# Side-chain swaps in a nanobody against an archaeal nucleotidyltransferase domain-containing protein

The target, a nucleotidyltransferase domain-containing protein from Archaea: MFRGLWDEAVSAFSFRLRQELGNLLLCVVASPREDAQVKGANVLVVLAEDRFELRARVLEVARSVGREVKSITITPFITTAEDEYVIRVFQESWKRGTDA

The starting nanobody (VHH), numbered sequentially along its chain: DVQLVESGGGLVQAGGSLRLSCAASGFTFSDYAMYWGRQAPGKGREWVSGITGRGSVKAYASSVKGRFTISRDNAKNTLYLQMNNLKPEDTALYYCVKGGYYSGGIYRYDYGTDYWGQGTQVTVSS

This is the structural model for those sequences.
């Protein structure tokens, strides 16, 4: 339901990550709004591997996109597919926040 | 139902140009990021270029950057790919792809489950 600069920023973030990480990027899940945070994050990034270099790259892309889509801050939570409980917490929290 | 219908492919000599179009229906076009993918004979699918819903951000694979330009006309529900200075290695079936999946109030970007069109063939002769 929330459209505009936030959707543009999340889309741009997802494109850049896919371009740079390829198959190491499994999924990006975005909050319905920039300010609807879970665990201090408004975007969930699920990677195939938990490596420091990949985490650093995700954060750099988030910063770069935030500059490009002005007045938007992307704060990612970065995890892997094994972290099923945390992934569900994000999905359920943002689902309820959107529908409520 | 989502429909993506690609057109504008054909046979062209190396160095030539083509403009691909994708007519979209069955969803609010301006709400979604879109991309072009391609598949060369005997190879896997390759991401080519993407554009955000409002068109403010565009991205390109390194192999096409500077030669291809993605654009969209949200009033006409149409996605475009202008391909200039075509090379034989650009020969492929080109697909229009709807980005993101909206479920339960959440956008997801999972390229394995994105909706792909039927494709339009581009053949670049030397």
């Amino acid at each position: 339901m929330f459209r505009g600069l936030w959707d543009e920023a999340v889309s741009a973030f997802s494109f850049r990550l896919r371009q740079e990480l390829g198959n190491l990027l499994l999924c990006v899940v975005a909050s319905p709004r920039e300010d609807a945070q879970v665990k201090g994050a408004n975007v969930l990034v699920v990677l195939a591997e938990d490596r420091f270099e990949l985490r650093a790259r995700v954060l750099e892309v988030a910063r770069s996109v935030g500059r490009e889509v002005k007045s938007i801050t992307i704060t990612p939570f970065i995890t892997t597919a094994e972290d099923e409980y945390v992934i569900r917490v994000f999905q359920e929290s943002w689902k309820r926040g959107t529908d409520a | 139902d989502v429909q993506l219908v690609e057109s504008g492919g054909g046979l062209v000599q190396a160095g030539g140009s083509l403009r691909l179009s994708c007519a979209a229906s069955g969803f609010t076009f301006s709400d979604y990021a879109m991309y072009w993918g391609r598949q060369a004979p005997g190879k896997g699918r390759e991401w080519v270029s993407g554009i955000t819903g409002r068109g403010s951000v565009k991205a390109y694979a390194s192999s096409v950057k500077g030669r291809f330009t993605i654009s969209r006309d949200n009033a006409k529900n149409t996605l475009y790919l202008q391909m200039n200075n075509l090379k034989p290695e650009d020969t492929a079936l080109y697909y229009c792809v709807k980005g993101g999946y909206y479920s339960g109030g959440i956008y997801r970007y999972d390229y394995g489950t994105d909706y792909w069109g039927q494709g339009t063939q581009v053949t670049v002769s030397s």

Nothing here is measured: all structures and effects on binding are computed predictions.

## Y101R

The CDR3 swap Y101R is predicted to be strongly beneficial. The tyrosine has no lasting contact with the target, whereas the arginine forms salt bridges with the target's D7 and D99. It also lies against the target's R3, a like charge that the two acids plausibly offset.

The pose shifts as well. The binder's W47 moves from the target's Q19 to F15, and its Y111 gains the target's Q91, while its I106 leaves V29 and Q91. The gain may therefore reflect both charge pairing and the new fit. This variant becomes the baseline.

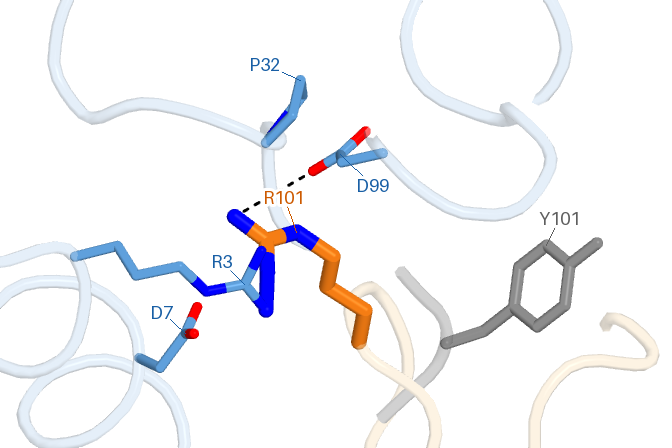
Y101R with target residues R3, D7, P32 and D99, the old binder laid onto the new pose; in the close-ups, old side chains are gray, new ones orange and target residues blue. Only one of the repeated predictions is pictured each time, with dashes for its possible hydrogen bonds; the discussion ignores those that don't recur across predictions.

## G105F and Y107E

Together, G105F and Y107E in CDR3 are predicted to be neutral. The glycine only grazes the target's R18, and the much larger phenylalanine does little more, brushing R18 and L26. The glutamate gives up the tyrosine's packing against R18, while the binder's Y111 gains a hydrogen bond to the target's Q91. The swaps may each matter little or may cancel, and neither is kept.

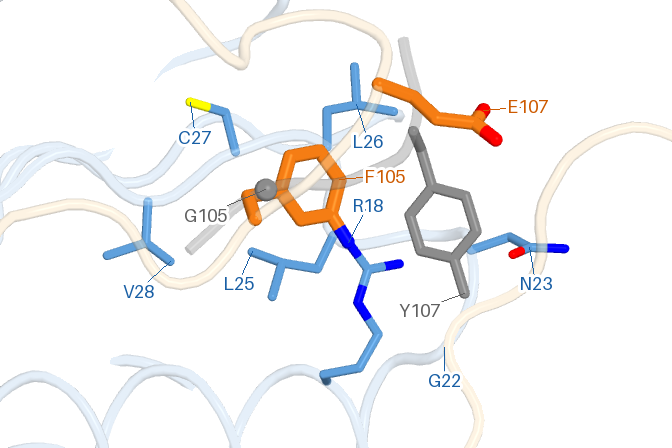
G105F and Y107E, with target residues including R18, L26, C27 and V28.

## G105H

With G105H alone, the modelled interface is about as good as before. Histidine loses the glycine's faint contact with the target's R18 and finds no steady partner. Elsewhere, the binder's Y102 gains a hydrogen bond to the backbone of the target's W94. Position 105 appears to accept a ring without making use of it, and the baseline stands.

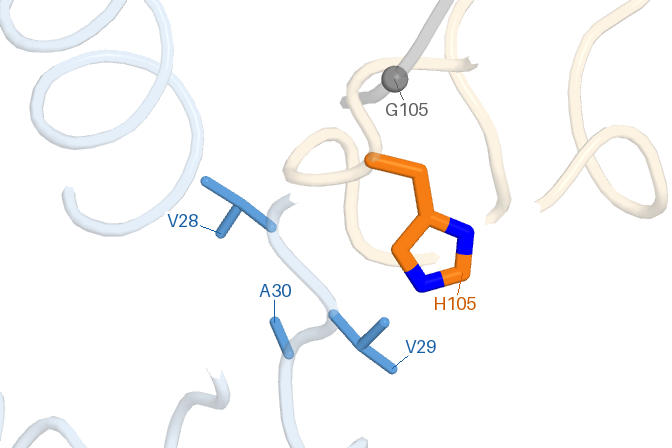
G105H with target residues V28, V29 and A30, the old binder laid onto the new pose.

## Y107D

Y107D, in CDR3, is predicted to strengthen binding. The tyrosine rests against the target's R18, but the aspartate has no stable target contact, so the gain is not explained by a new interaction. The binder's R101 does lose its unfavorable closeness to the target's R3, which suggests a helpful adjustment of the loop. Charge alone is a doubtful explanation, since glutamate here brings no gain when paired with G105F. Y107D joins Y101R in the baseline.

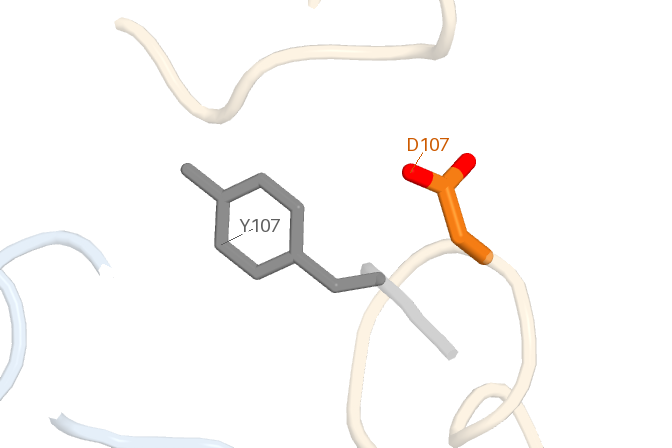
Y107D, the old binder laid onto the new pose, with no target residue close enough to be drawn.

## R101G

The predicted effect of R101G is negative. In this baseline the arginine makes only light contact with the target's D7, A30, P32 and T98, and glycine retains none of it. The binder's Y102 gains a hydrogen bond to the target's D7 and packing against V10, yet these do not compensate. A long cationic side chain may be useful near the acidic D7 and D99 even without steady salt bridges, and glycine may also loosen CDR3. Arginine stays.

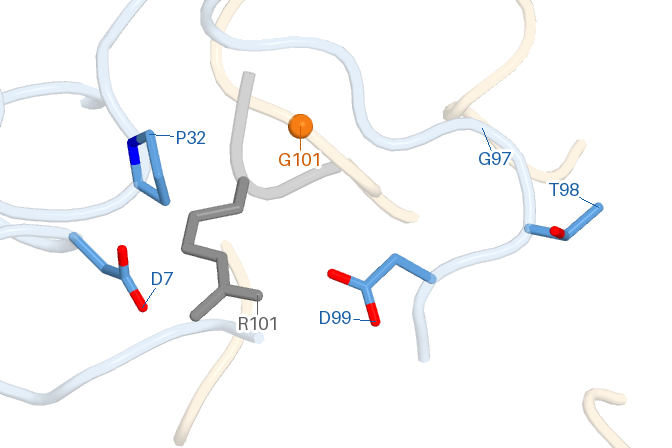
R101G with target residues D7, P32, G97, T98 and D99.

## Y109F

Y109F, further along CDR3, is level with the baseline by the score. Phenylalanine sits against the target's L26 and A81 just as tyrosine does. Because the two differ only by a hydroxyl, the ring appears to supply what this nonpolar patch needs. The baseline keeps its tyrosine.

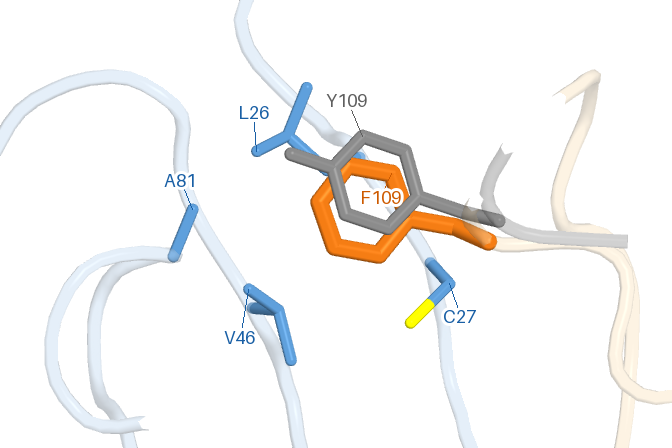
Y109F with target residues L26, C27, V46 and A81.

## D31G and G55L

Combining D31G in CDR1 with G55L in CDR2 has no clear predicted effect. Position 31 goes from no steady contact to a slight touch on the target's R3. At position 55, leucine replaces a marginal contact with the target's E8 with packing and a backbone hydrogen bond.

However, the binder's G53 and S56 lose their backbone hydrogen bonds to E8, and its R54 no longer lies against that glutamate. The binder's Y32 gains a hydrogen bond to the backbone of the target's A100 and its T52 meets F15, but its R101 again approaches the like-charged R3. Contacts seem to be redistributed without net profit, and the pair is dropped.

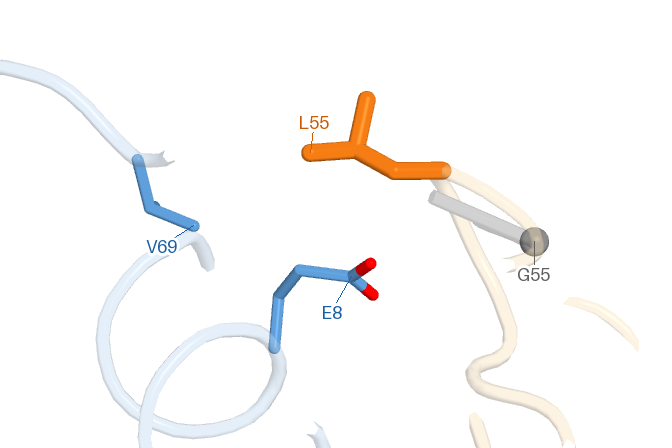
G55L with target residues E8 and V69.

## Y109V

The modelled interface deteriorates with Y109V. Valine loses the tyrosine's contacts with the target's L26 and A81, makes no lasting ones of its own, and the pose shifts. Although hydrophobic, it is probably too short to span the distance that a ring covers. The swap is not adopted.

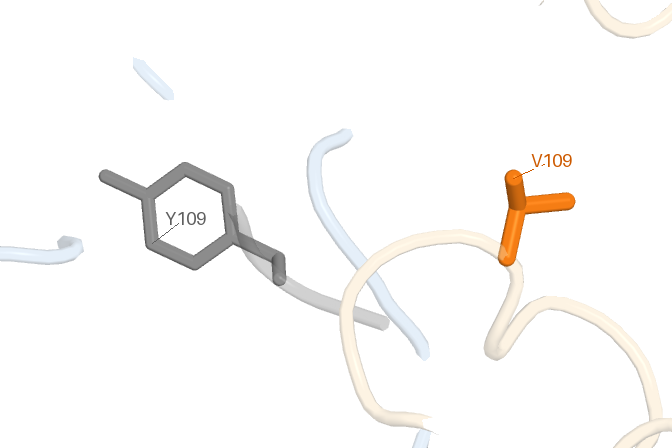
Y109V, the old binder laid onto the new pose, with no target residue near enough to be drawn.

## R101K

R101K is predicted to be deleterious, although it preserves the charge. In place of the arginine's light contacts with the target's D7, A30, P32 and T98, lysine lies against D7 and comes close to the like-charged R3. Positive charge alone is evidently insufficient. Arginine's broad, flat guanidinium group may suit this mixed surface better than a compact amine, and it remains in the baseline.

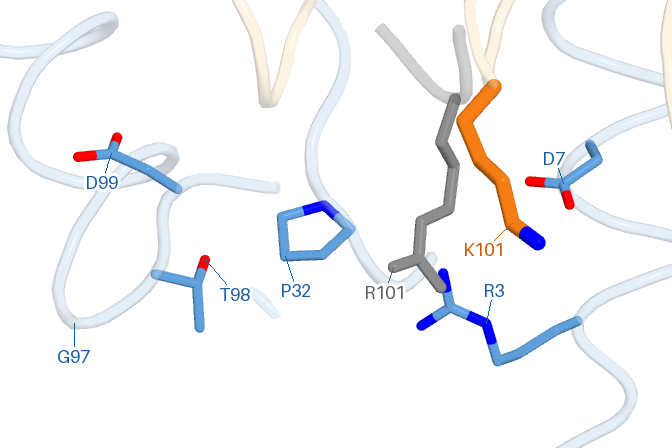
R101K with target residues including R3, D7, P32 and D99.

## G105A and Y109N

The CDR3 pair G105A and Y109N is predicted to weaken binding greatly. Position 105 stays peripheral, exchanging slight contacts with the target's R18, L26 and C27 for equally slight ones with S14 and R18. Asparagine at 109 loses the packing against the target's L26 and A81, and the pose moves. A short polar group facing a nonpolar patch is the likelier cause, given the result with valine, but the swaps are not separated here. Both are discarded.

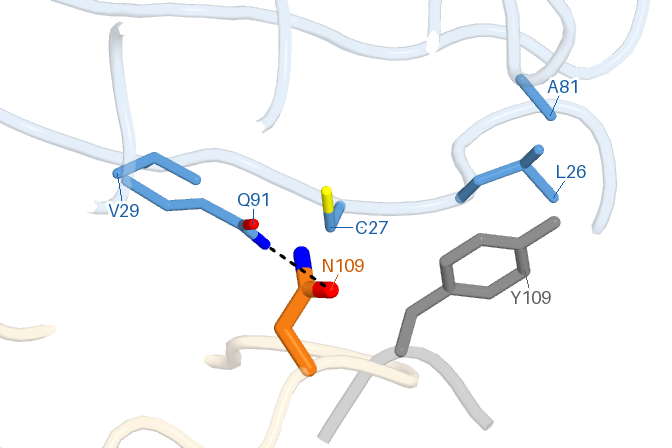
Y109N with target residues L26, C27, V29, A81 and Q91.

## Y111I

Y111I, in CDR3, is predicted to be neutral. Isoleucine keeps the tyrosine's packing against the target's Q91 and also reaches K95, while the binder's Y109 gains a backbone hydrogen bond to Q91. A branched aliphatic group thus seems an adequate substitute for the ring here, but the added contacts bring no clear advantage and the baseline is unchanged.

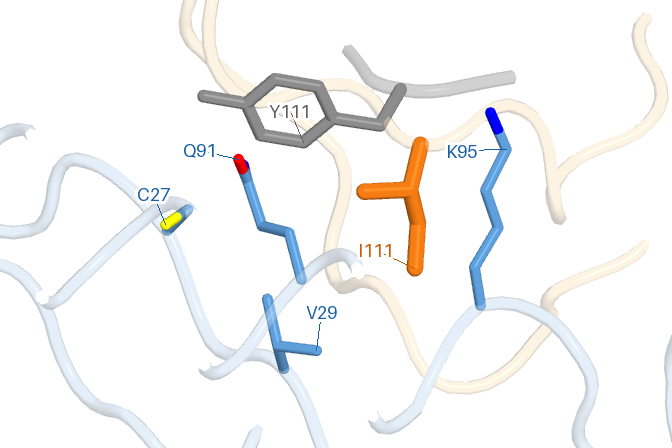
Y111I with target residues C27, V29, Q91 and K95.

## G104A and Y109L

The variant carrying G104A and Y109L in CDR3 is inferior by the score. Whereas glycine only skims the target's R18 and C27, alanine nestles against V28 and forms a backbone-to-backbone hydrogen bond with it. Leucine keeps the target's L26, loses A81 and picks up C27 and V46; the binder's R108 also meets L26.

These new contacts do not explain the decline. Loss of the ring at 109 would agree with the other swaps there, although a cost from the alanine cannot be excluded. Neither is carried forward.

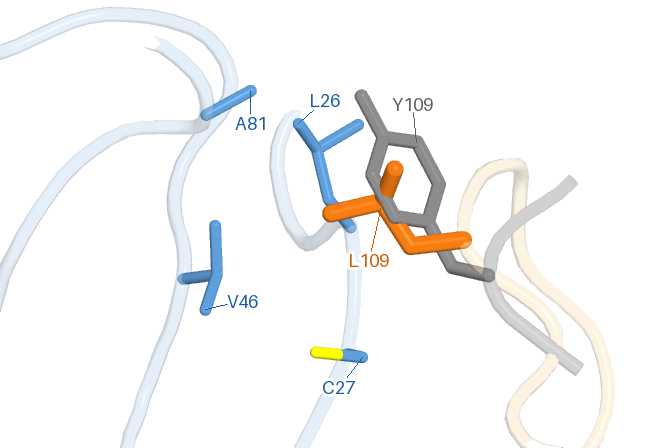
Y109L with target residues L26, C27, V46 and A81.

## Y109I

On its own, Y109I has a negative predicted effect. Isoleucine only brushes the target's L26 and no longer reaches A81. Alongside the results for valine and phenylalanine, this suggests that the site needs the length and flat face of an aromatic ring more than hydrophobicity as such. Tyrosine is retained.

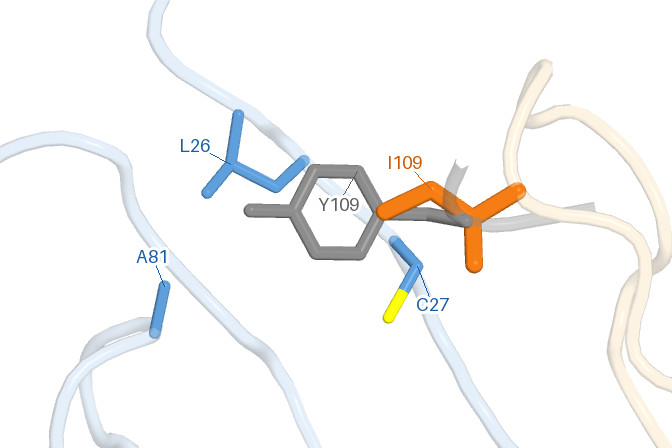
Y109I with target residues L26, C27 and A81.

## G112R

With G112R in CDR3, the modelled interface deteriorates sharply. Neither residue contacts the target steadily, so the effect appears indirect. The pose shifts, the binder's Y111 loses its packing against the target's Q91, and its R101 moves near the like-charged R3. Glycine may permit a loop conformation that a bulky side chain obstructs. The swap is rejected.

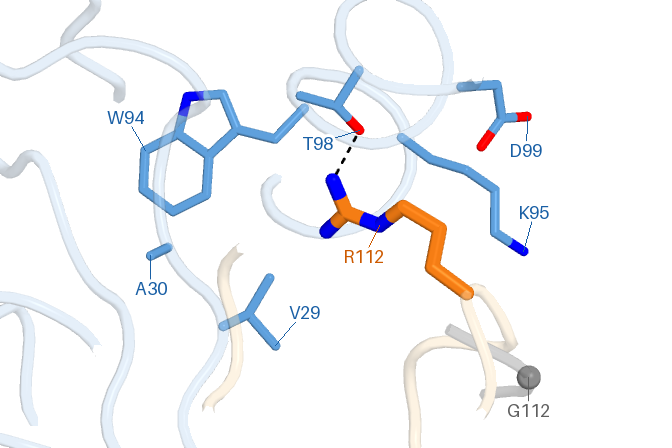
G112R with target residues including V29, W94, K95 and D99.

## Y32D

The CDR1 swap Y32D leaves predicted binding essentially unchanged. Neither side chain has a persistent target contact, which probably explains why exchanging a ring for a small acid matters so little. The baseline stays as it is.

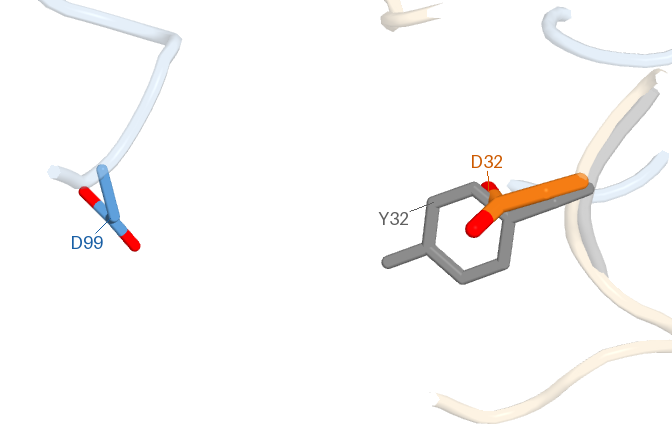
Y32D with target residue D99.

## S56A

S56A, in CDR2, is predicted to be strongly deleterious. Serine hydrogen-bonds to the target's E8 through both its side chain and its backbone. Alanine lacks only the hydroxyl, yet loses both bonds and is left with a glancing contact. The hydroxyl probably both donates to the carboxylate and holds the loop where its backbone can bond too. Serine is kept.

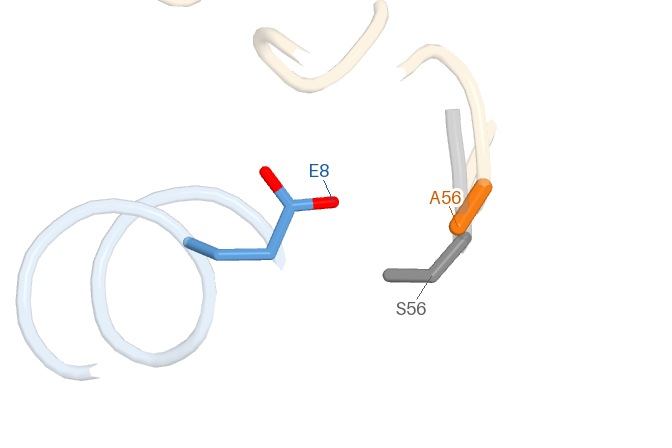
S56A with target residue E8.

## G112T

G112T is predicted to weaken binding, though less severely than G112R. Threonine, like glycine, has no steady target contact, so contacts offer no explanation. That a modest neutral residue and a long charged one both carry a cost suggests that CDR3 needs glycine's small size or backbone freedom here. The baseline keeps it.

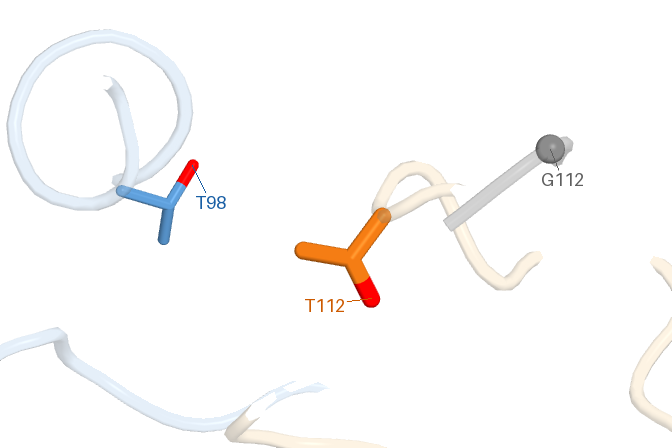
G112T with target residue T98, the old binder laid onto the new pose.

## V57T and G104F

The modelled interface improves with V57T in CDR2 and G104F in CDR3. Threonine, similar to valine in shape, preserves the packing against the target's A12 and R16. Position 104 changes far more. Glycine merely grazes the target's R18 and C27, but phenylalanine settles against V10, S11 and S14 on the helix and V28 on the strand, and forms a backbone-to-backbone hydrogen bond with V28. This is the site that the binder's Y109 occupies in the starting design.

The neighboring binder residue Y102 also gains packing and a hydrogen bond with the target's D7, plus a backbone-to-backbone bond with A30. The contacts point to F104 as the main contributor, although no variant isolates it. Both swaps enter the baseline.

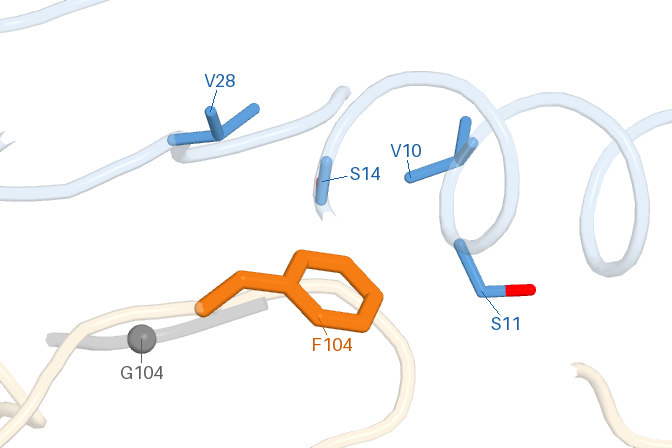
G104F with target residues V10, S11, S14 and V28.

## The resulting design

The best design overall carries V57T, Y101R, G104F and Y107D. It is far superior to the starting nanobody by the score, and its interface is predicted with confidence.

Its sequence is: DVQLVESGGGLVQAGGSLRLSCAASGFTFSDYAMYWGRQAPGKGREWVSGITGRGSTKAYASSVKGRFTISRDNAKNTLYLQMNNLKPEDTALYYCVKGGRYSFGIDRYDYGTDYWGQGTQVTVSS

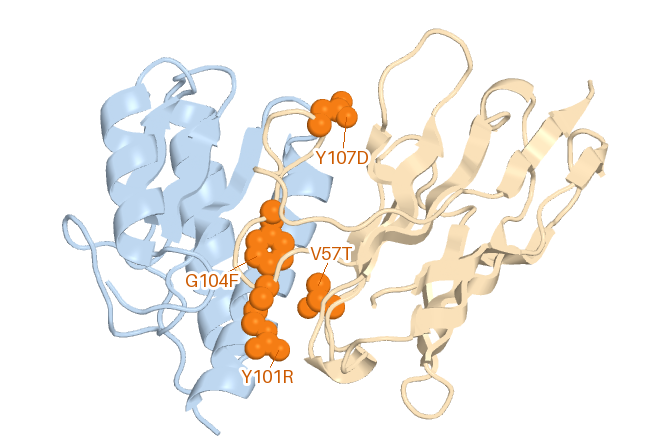
The whole final complex, with the target pale blue, the binder pale orange and the side chains that differ from the start as orange spheres.

## What the target asks of a binder

On the target's helix, the predictions favor hydrogen-bond donors around E8. The binder supplies them through the side chains of T52 and S56 and the backbone of G53, R54 and S56, with the S56 hydroxyl especially important. The target's F15 is covered by the binder's A33, Y35, W47 and A59, and the binder's Y60 backbone bonds to the target's Q19. These framework and flanking contacts are untested by swaps.

In CDR3, the predictions favor arginine at 101 beside the target's D7, ahead of tyrosine, lysine or glycine. They favor tyrosine or phenylalanine at 109, against the target's L26 and A81. Phenylalanine at 104, assessed only together with T57, fills the space between helix and strand, and the backbones of 102 and 104 pair with the target's A30 and V28. Position 111 accepts tyrosine or isoleucine against the target's Q91. Away from direct contact, aspartate is preferred to tyrosine at 107, and glycine is favored at 112.

The predictions argue against removing the hydroxyl at 56, replacing the ring at 109 with an aliphatic or small polar group, adding a side chain at 112, or treating lysine as equivalent to arginine at 101.